Student: The target is an ASCH domain-containing protein from Actinomycetes: MTAGSSPTDGVIRFIADLEEEGHKPTRCGEAVRYTVVPAAGRYAGQEVETGVSVSELQGWPTVPPHWIHLVDEVNFAHTNTDTVDCEPGWRRHSREAGPWAMTRKPILIWISHVRGILGQAV

The starting minibinder is: DEELAEKILEAAIEQNDDEELREAYEKGLIASIVVDELEEEEDSIEYYVYVMTKDGEYLNFFVTIPKNQ

The predicted pose of the binder on its target:
Amino acid sequence: MTAGSSPTDGVIRFIADLEEEGHKPTRCGEAVRYTVVPAAGRYAGQEVETGVSVSELQGWPTVPPHWIHLVDEVNFAHTNTDTVDCEPGWRRHSREAGPWAMTRKPILIWISHVRGILGQAV
Amino acid sequence: DEELAEKILEAAIEQNDDEELREAYEKGLIASIVVDELEEEEDSIEYYVYVMTKDGEYLNFFVTIPKNQ
């Protein structure tokens, strides 16, 4: 038995993966927060704070999260939202990740997914 | 980067055999694409590509582009 077999290993891995890529993630209550810089859309070139529920990171990187946390000001034309795991002024958006492969760098796929989604913001 | 975007879009169509992407391309329904580099290999670069359509859908693909032609 090893000391590293806790249910939070996926969360720890996700944070470390973000740090390896130069991000500065923090834990905010029931979410991990970090920033991305989209390449297109109304937020192109701007740092946008985003987050992921801690509860969705238990299977990371084998199973990607489905929900992206963003401040209420960020809107999309066709997205289901709720406020689960969010602080006031935030909501999460249901945005299923695209192709997922363990043999690639999963954190880069995830970051690309979030940056791509933000390109669709209205 | 419009040249790179067009090259990547054409490669996405060729490499992924996705009917929805091909149909959107042929009907002029692609609104924009977003491209992120995933890995650089000896003779190619792998990208992750998001294609957004005019009716609000998006598609995503792995795409490999040779460095030299």

Tutor: All the structures and binding changes here come from a computational model of the interface, not from measurement.

Student: In the first trial, how would E39D, E46D and M52Y change the binder's engagement with the target?

Tutor: They greatly strengthen predicted engagement, so this becomes the parent sequence, on which further mutations are made. The starting binder has no reliable placement on the target. Now its Tyr52, on the second strand, rests against target Ala40 and Gly119 and hydrogen-bonds to the backbone of Gly116. Binder Asp46 forms a salt bridge with target Arg104, while binder Asp39 grazes target Lys105. The mutations arrive together, so none can take sole credit.

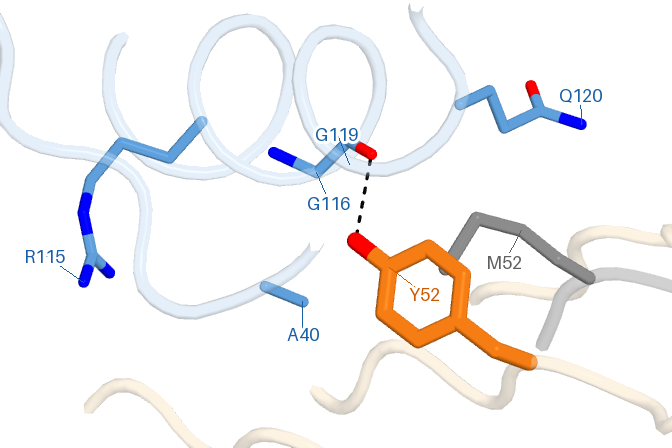
M52Y, with the old side chain gray, the new one orange, and target Ala40, Arg115, Gly116, Gly119 and Gln120 blue. In every panel, a dashed line is a polar contact in that particular model; the text goes by what most predictions agree on, which may be fewer bonds.

Student: Do D36G and D46E improve binding, or are they a liability?

Tutor: They're a severe predicted liability, and the parent stays. Binder Asp36, on the first strand, hydrogen-bonds to target Ser112 and pairs with Arg115. Glycine removes that side chain, while Glu46 lengthens the acid facing target Arg104. No convincing bound arrangement remains, and either mutation could be responsible.

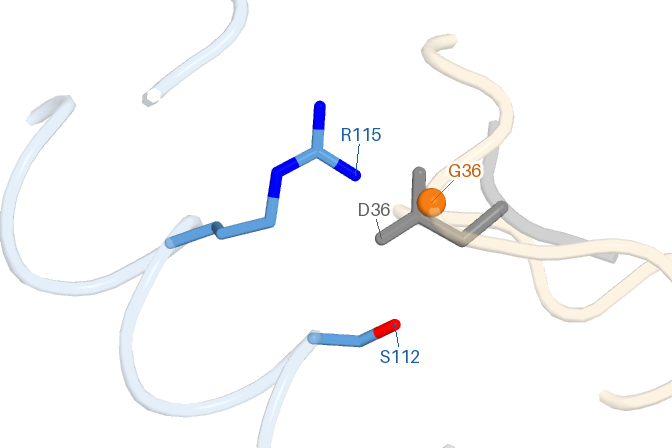
D36G beside target Ser112 and Arg115.

Student: Are E37Q and Y58M likely to harm binding?

Tutor: No, they're predicted to be neutral, and neither is kept. Binder residue 37 skims target Leu108 either way. On the third strand, Met58 lies against target Gly116 and Gln120 as tyrosine does, suggesting those contacts don't require a ring.

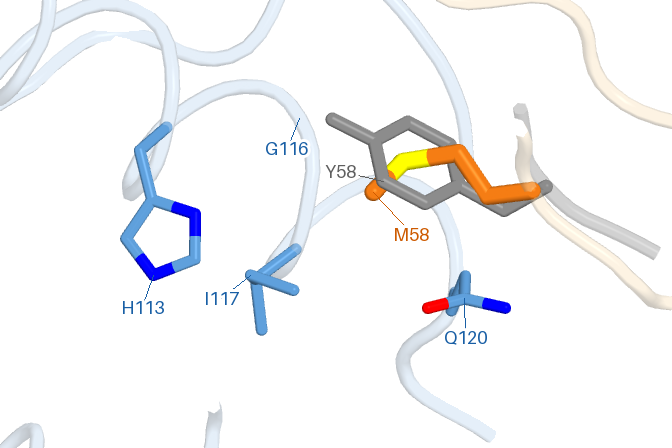
Y58M beside target His113, Gly116, Ile117 and Gln120.

Student: With V63A, is binding tightened or loosened?

Tutor: Tightened, according to the model, and Ala63 joins the parent sequence. Neither side chain at this third-strand position keeps contact with the target. Binder Asp39 settles against target Lys105, so the benefit may be indirect.

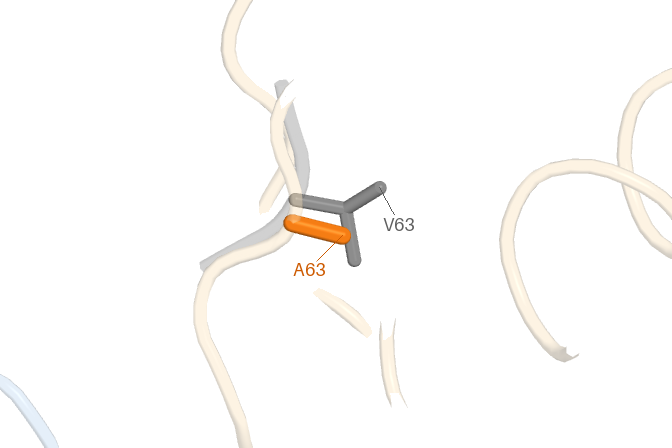
V63A, with no target residue near enough to draw.

Student: Does Y52L improve binding to the target?

Tutor: No, predicted binding is much worse, so Tyr52 stays. Leucine still touches target Gln120 but loses Ala40, Gly119 and the hydrogen bond to the Gly116 backbone. Glycines leave a helix's backbone exposed, which probably suits a flat ring tipped with a hydroxyl better than a shorter, branched side chain.

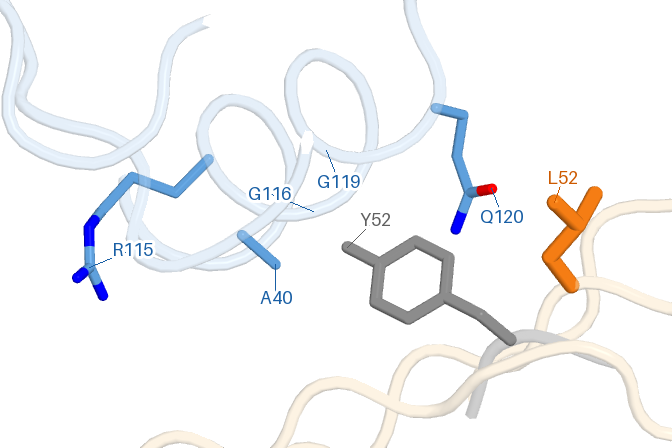
Y52L beside target Ala40, Gly116, Gly119 and Gln120.

Student: Does Y58D give better affinity than the parent sequence has?

Tutor: No, computed affinity is about equal, and the parent stands. Aspartate gives up the ring's contacts with target Gly116 and Ile117, keeps Gln120 and gains a salt bridge to Arg95. The charge pair may offset the lost packing, though contacts elsewhere shift too.

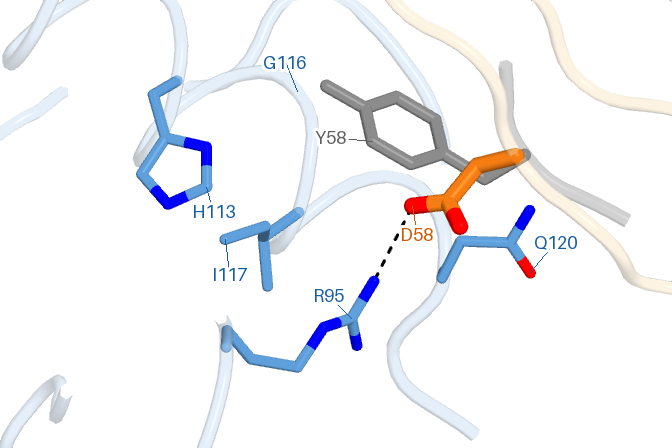
Y58D beside target Arg95, Gly116, Ile117 and Gln120.

Student: How would Y48L change engagement?

Tutor: It sharply weakens modelled engagement and is discarded. Binder Tyr48, on the second strand, spreads across target Pro99, Ile109, Ser112 and His113, whereas leucine reaches only Ser112. The broad ring seems needed to span the target's loop and helix.

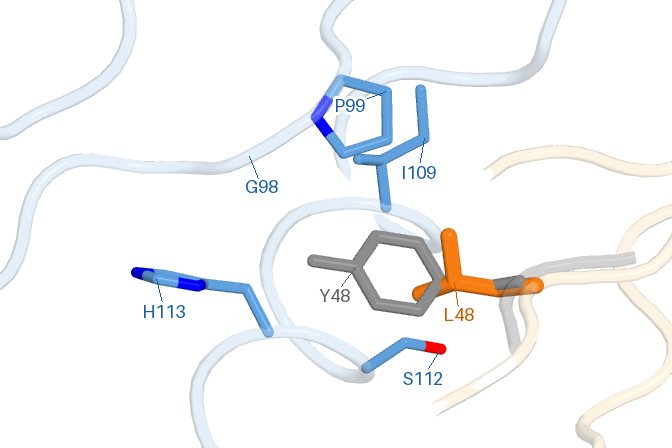
Y48L beside target Pro99, Ile109, Ser112 and His113.

Student: Does V49G improve binding, or is it a liability?

Tutor: It improves predicted binding greatly and is carried forward. Valine on this second-strand site has no lasting target contact, and glycine only brushes target Ser112. Elsewhere, binder Asn16 meets target Pro99, and binder Glu37 gains contact with target Leu108 and a salt bridge to Arg115. Binder Leu38 loses its packing, and Asp36 its hydrogen bond. Removing the side chain may let the sheet seat itself differently.

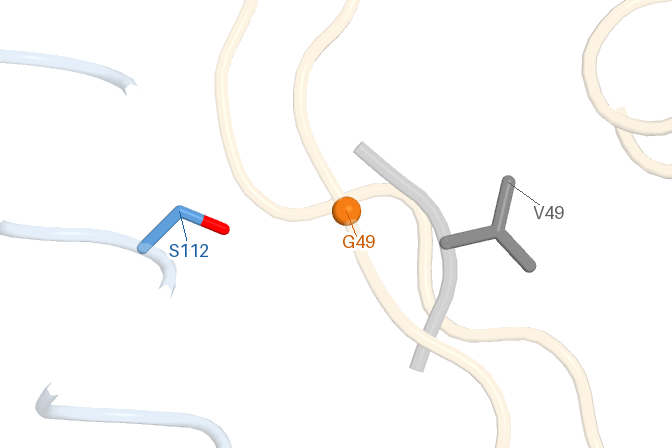
V49G beside target Ser112.

Student: Are E41L, N60K and F62I likely to be harmful?

Tutor: Yes, very harmful in the prediction, so all are dropped. The binder shifts, and none of the new residues holds on to the target. Gone are the salt bridge from its loop residue Glu41 to target Arg104, Asn60's hydrogen bond to the target Gly98 backbone, and Phe62's packing around target Pro99, Trp100 and Ile109. This trial can't separate those losses.

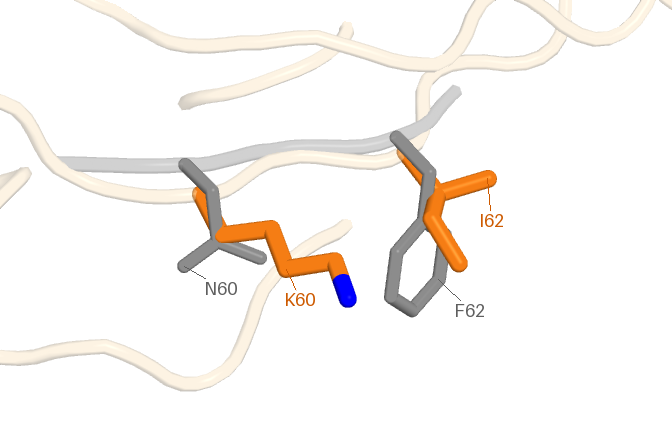
F62I and N60K, with the old binder laid onto the new pose and no target residue near enough to draw.

Student: With G49K, Y52F and Y58L, is binding tightened or loosened?

Tutor: Loosened drastically, by the look of the model, and the parent is unchanged. The binder no longer finds a dependable position. Phe52 lacks the hydroxyl that bonds to target Gly116, Leu58 cannot reproduce the hydrogen bonds Tyr58 now makes with target His113, and Lys49 adds bulk and charge near target Ser112. Any of these could contribute.

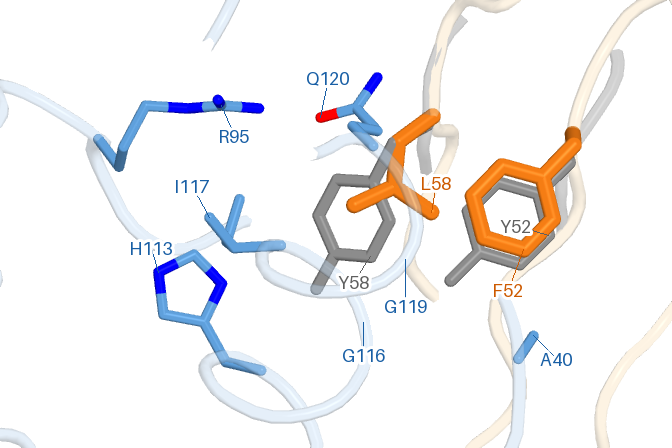
Y58L and Y52F beside target Ala40, His113, Gly116, Gly119 and Gln120.

Student: Does N60Q improve binding?

Tutor: No, it's computed to be roughly neutral and isn't kept. The longer amide on the third strand retains the bond to target Gly98 and also reaches His113 and the Ile109 backbone. However, binder Asn16, Glu41 and Ser44 lose contacts, so gains and losses may cancel.

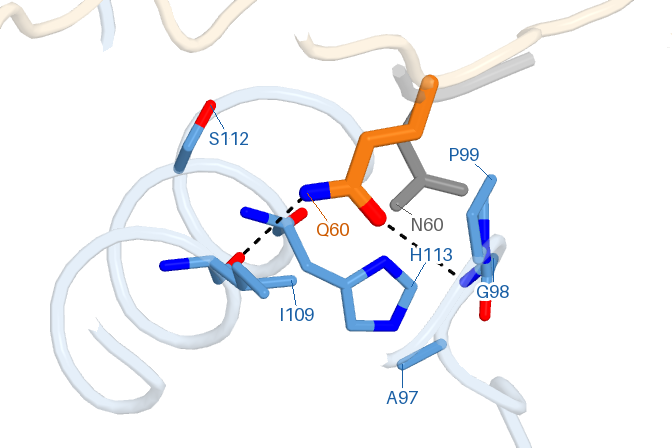
N60Q beside target Gly98, Ile109 and His113.

Student: Does E37S give better affinity than the parent sequence?

Tutor: No, expected affinity is about equal, so Glu37 remains. Serine loses the salt bridge to target Arg115 and hardly reaches Leu108. That bridge appears dispensable, perhaps because binder Asp36 also pairs with the arginine.

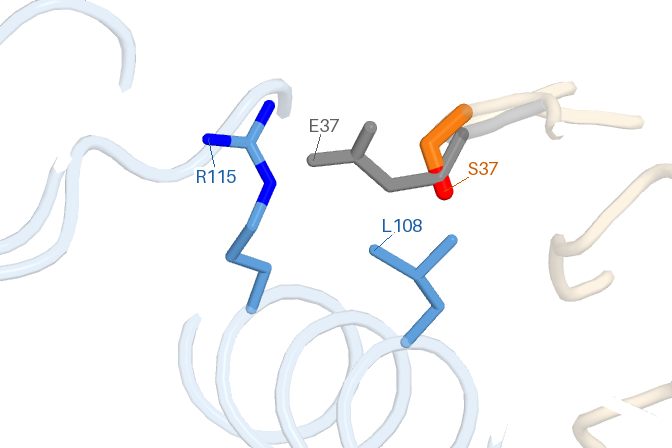
E37S beside target Leu108 and Arg115.

Student: How would S44D change engagement?

Tutor: It leaves predicted engagement essentially unchanged and isn't adopted. This second-strand residue trades a hydrogen bond to target Arg104 for a salt bridge. With binder Glu41 and Asp46 already near that arginine, another acid may add little.

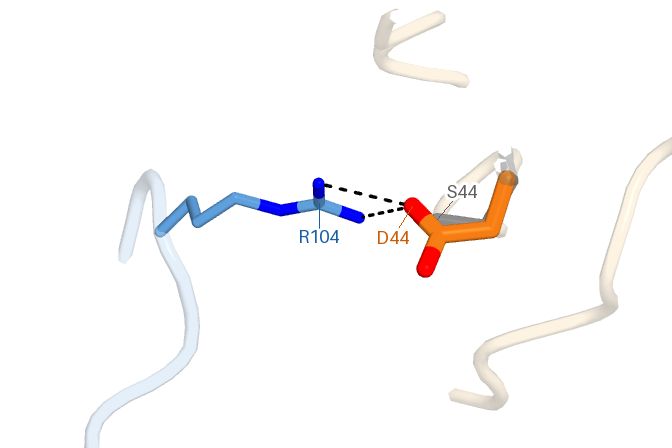
S44D beside target Arg104.

Student: Do D1S and N16L improve binding, or are they a liability?

Tutor: They improve modelled binding, and both enter the parent sequence. Binder residue 1 has no stable target contact in either form. Leu16, in a loop, lies against target Pro99 as asparagine does, and a nonpolar side chain plausibly suits that ring better. Binder Tyr48 and Phe62 also gain contact with target Arg104, while binder Glu41, Ser44 and Asn60 lose interactions. Neither mutation is tested alone.

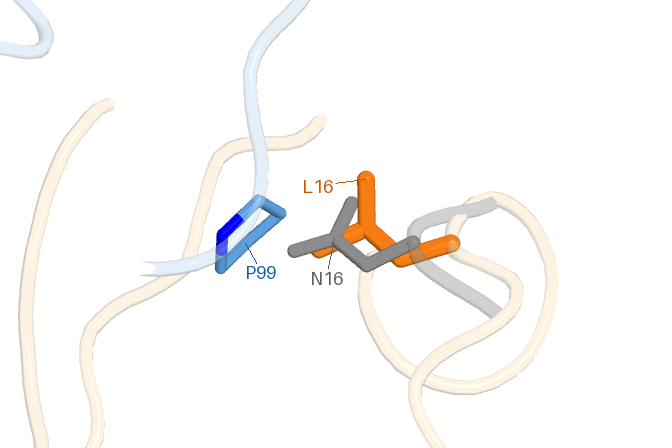
N16L beside target Pro99.

Student: Is E37Q alone likely to be harmful?

Tutor: No, the prediction is neutral, and the parent stays. Glutamine loses the salt bridge to target Arg115 and makes only glancing contacts along that helix. As with serine, the charge here seems optional.

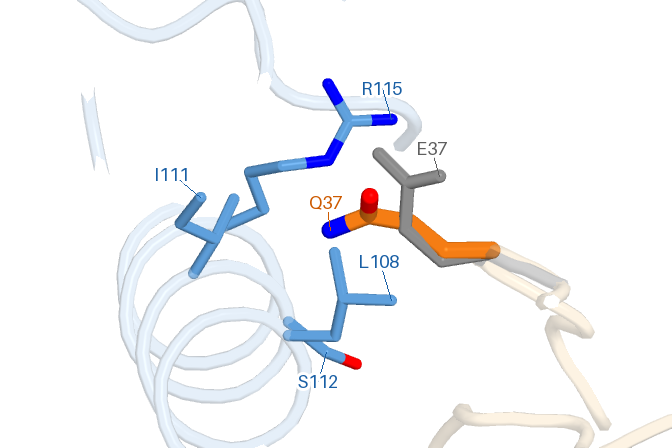
E37Q beside target Leu108, Ile111, Ser112 and Arg115.

Student: With D36N, is binding tightened or loosened?

Tutor: Greatly loosened in the model, so Asp36 stays. Asparagine has nearly the same shape, still hydrogen-bonds to target Ser112 and still touches Arg115, but it cannot form the salt bridge. Binder Tyr50 and Tyr52 also lose some packing. This suggests that charge matters at position 36 far more than at its neighbour.

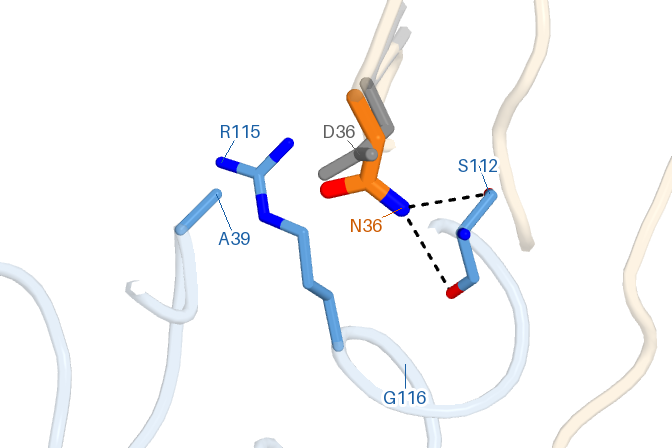
D36N beside target Ala39, Ser112, Arg115 and Gly116.

Student: Does F62R improve binding?

Tutor: No, it makes predicted binding worse and is dropped. Binder Phe62, on the third strand, covers target Pro99, Trp100, Ala101, Arg104 and Ile109. Arginine hydrogen-bonds to the Pro99 backbone and touches Thr103 and Ile109, but gives up much of that coverage. This largely nonpolar patch probably prefers a ring to a charged chain.

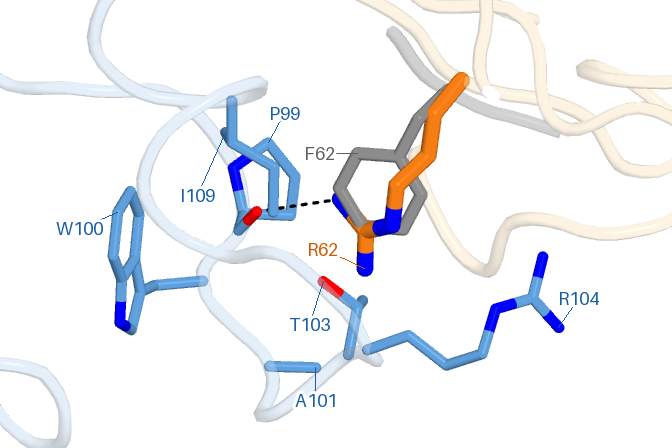
F62R beside target Pro99, Trp100, Ala101, Thr103, Arg104 and Ile109.

Student: Do D39E and F62I give better affinity than the parent sequence?

Tutor: No, computed affinity is poorer, and neither is kept. Binder Glu39, on the first strand, preserves the salt bridge to target Lys105 but loses Leu108. Binder Ile62 retains only target Pro99 and Arg104. Reduced coverage would fit the other changes at 62, though the longer acid may share the blame.

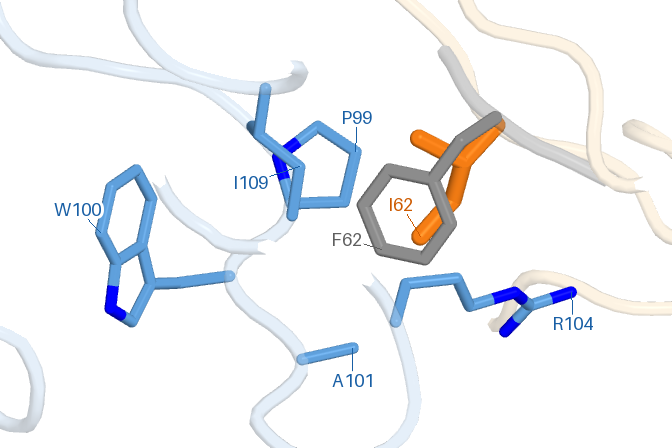
F62I beside target Pro99, Trp100, Ala101, Arg104 and Ile109.

Student: How would D36Y and E57H change engagement?

Tutor: They weaken predicted engagement severely, so the parent stands. Binder Tyr36 lies along target Ile111, Ser112 and Arg115 and bonds to the Ser112 backbone, but the salt bridge disappears, and binder Tyr48, Tyr50 and Tyr52 lose contacts. Binder residue 57 only grazes target Gln120 either way. Given D36N, the missing charge at 36 is the likelier cause.

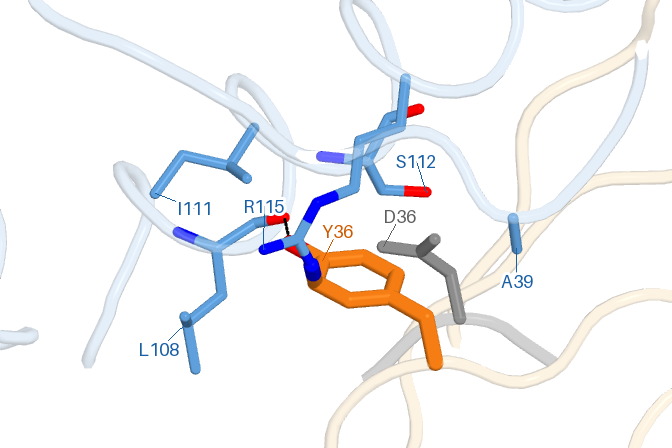
D36Y beside target Leu108, Ile111, Ser112 and Arg115.

Student: Which design comes out best overall?

Tutor: The one carrying D1S, N16L, E39D, E46D, V49G, M52Y and V63A. Its interface is confidently modelled, and it is predicted to bind far better than the start: SEELAEKILEAAIEQLDDEELREAYEKGLIASIVVDELDEEEDSIDYYGYVYTKDGEYLNFFATIPKNQ

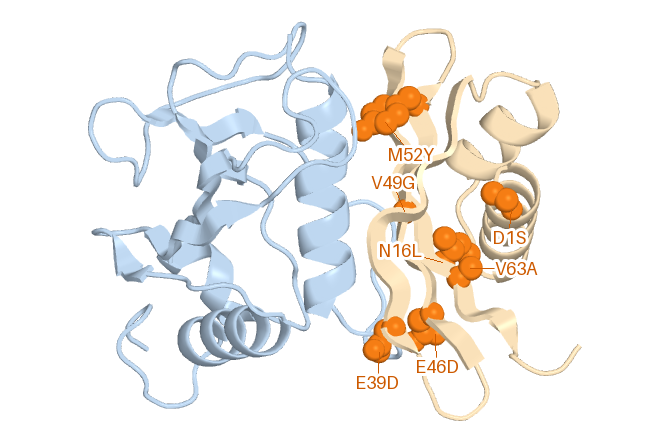
The final complex, with the target pale blue, the binder pale orange and side chains that differ from the start as orange spheres.

Student: What does this target want from a binder?

Tutor: The predictions favor a sheet bearing aromatic rings and well-placed acids. Binder Tyr48 lies against target Arg104, Leu108 and Ile109, Tyr52 bonds to the backbone of target Gly116, and Phe62 covers the target's Pro99 loop, with binder Leu16 alongside. Binder Tyr50 also lines the helix, though no trial tests it. Among the acids, Asp36 facing target Arg115 has the clearest support. Asp39 and Asp46 pair with target Lys105 and Arg104, but are never changed alone.

The model also prefers glycine at binder position 49 and alanine at 63 over valine, while 37, 44, 58 and 60 tolerate some substitutions. It argues against replacing the rings at 48, 52 or 62 with branched side chains, putting arginine at 62, or removing the charge at 36, even when the replacement still makes hydrogen bonds.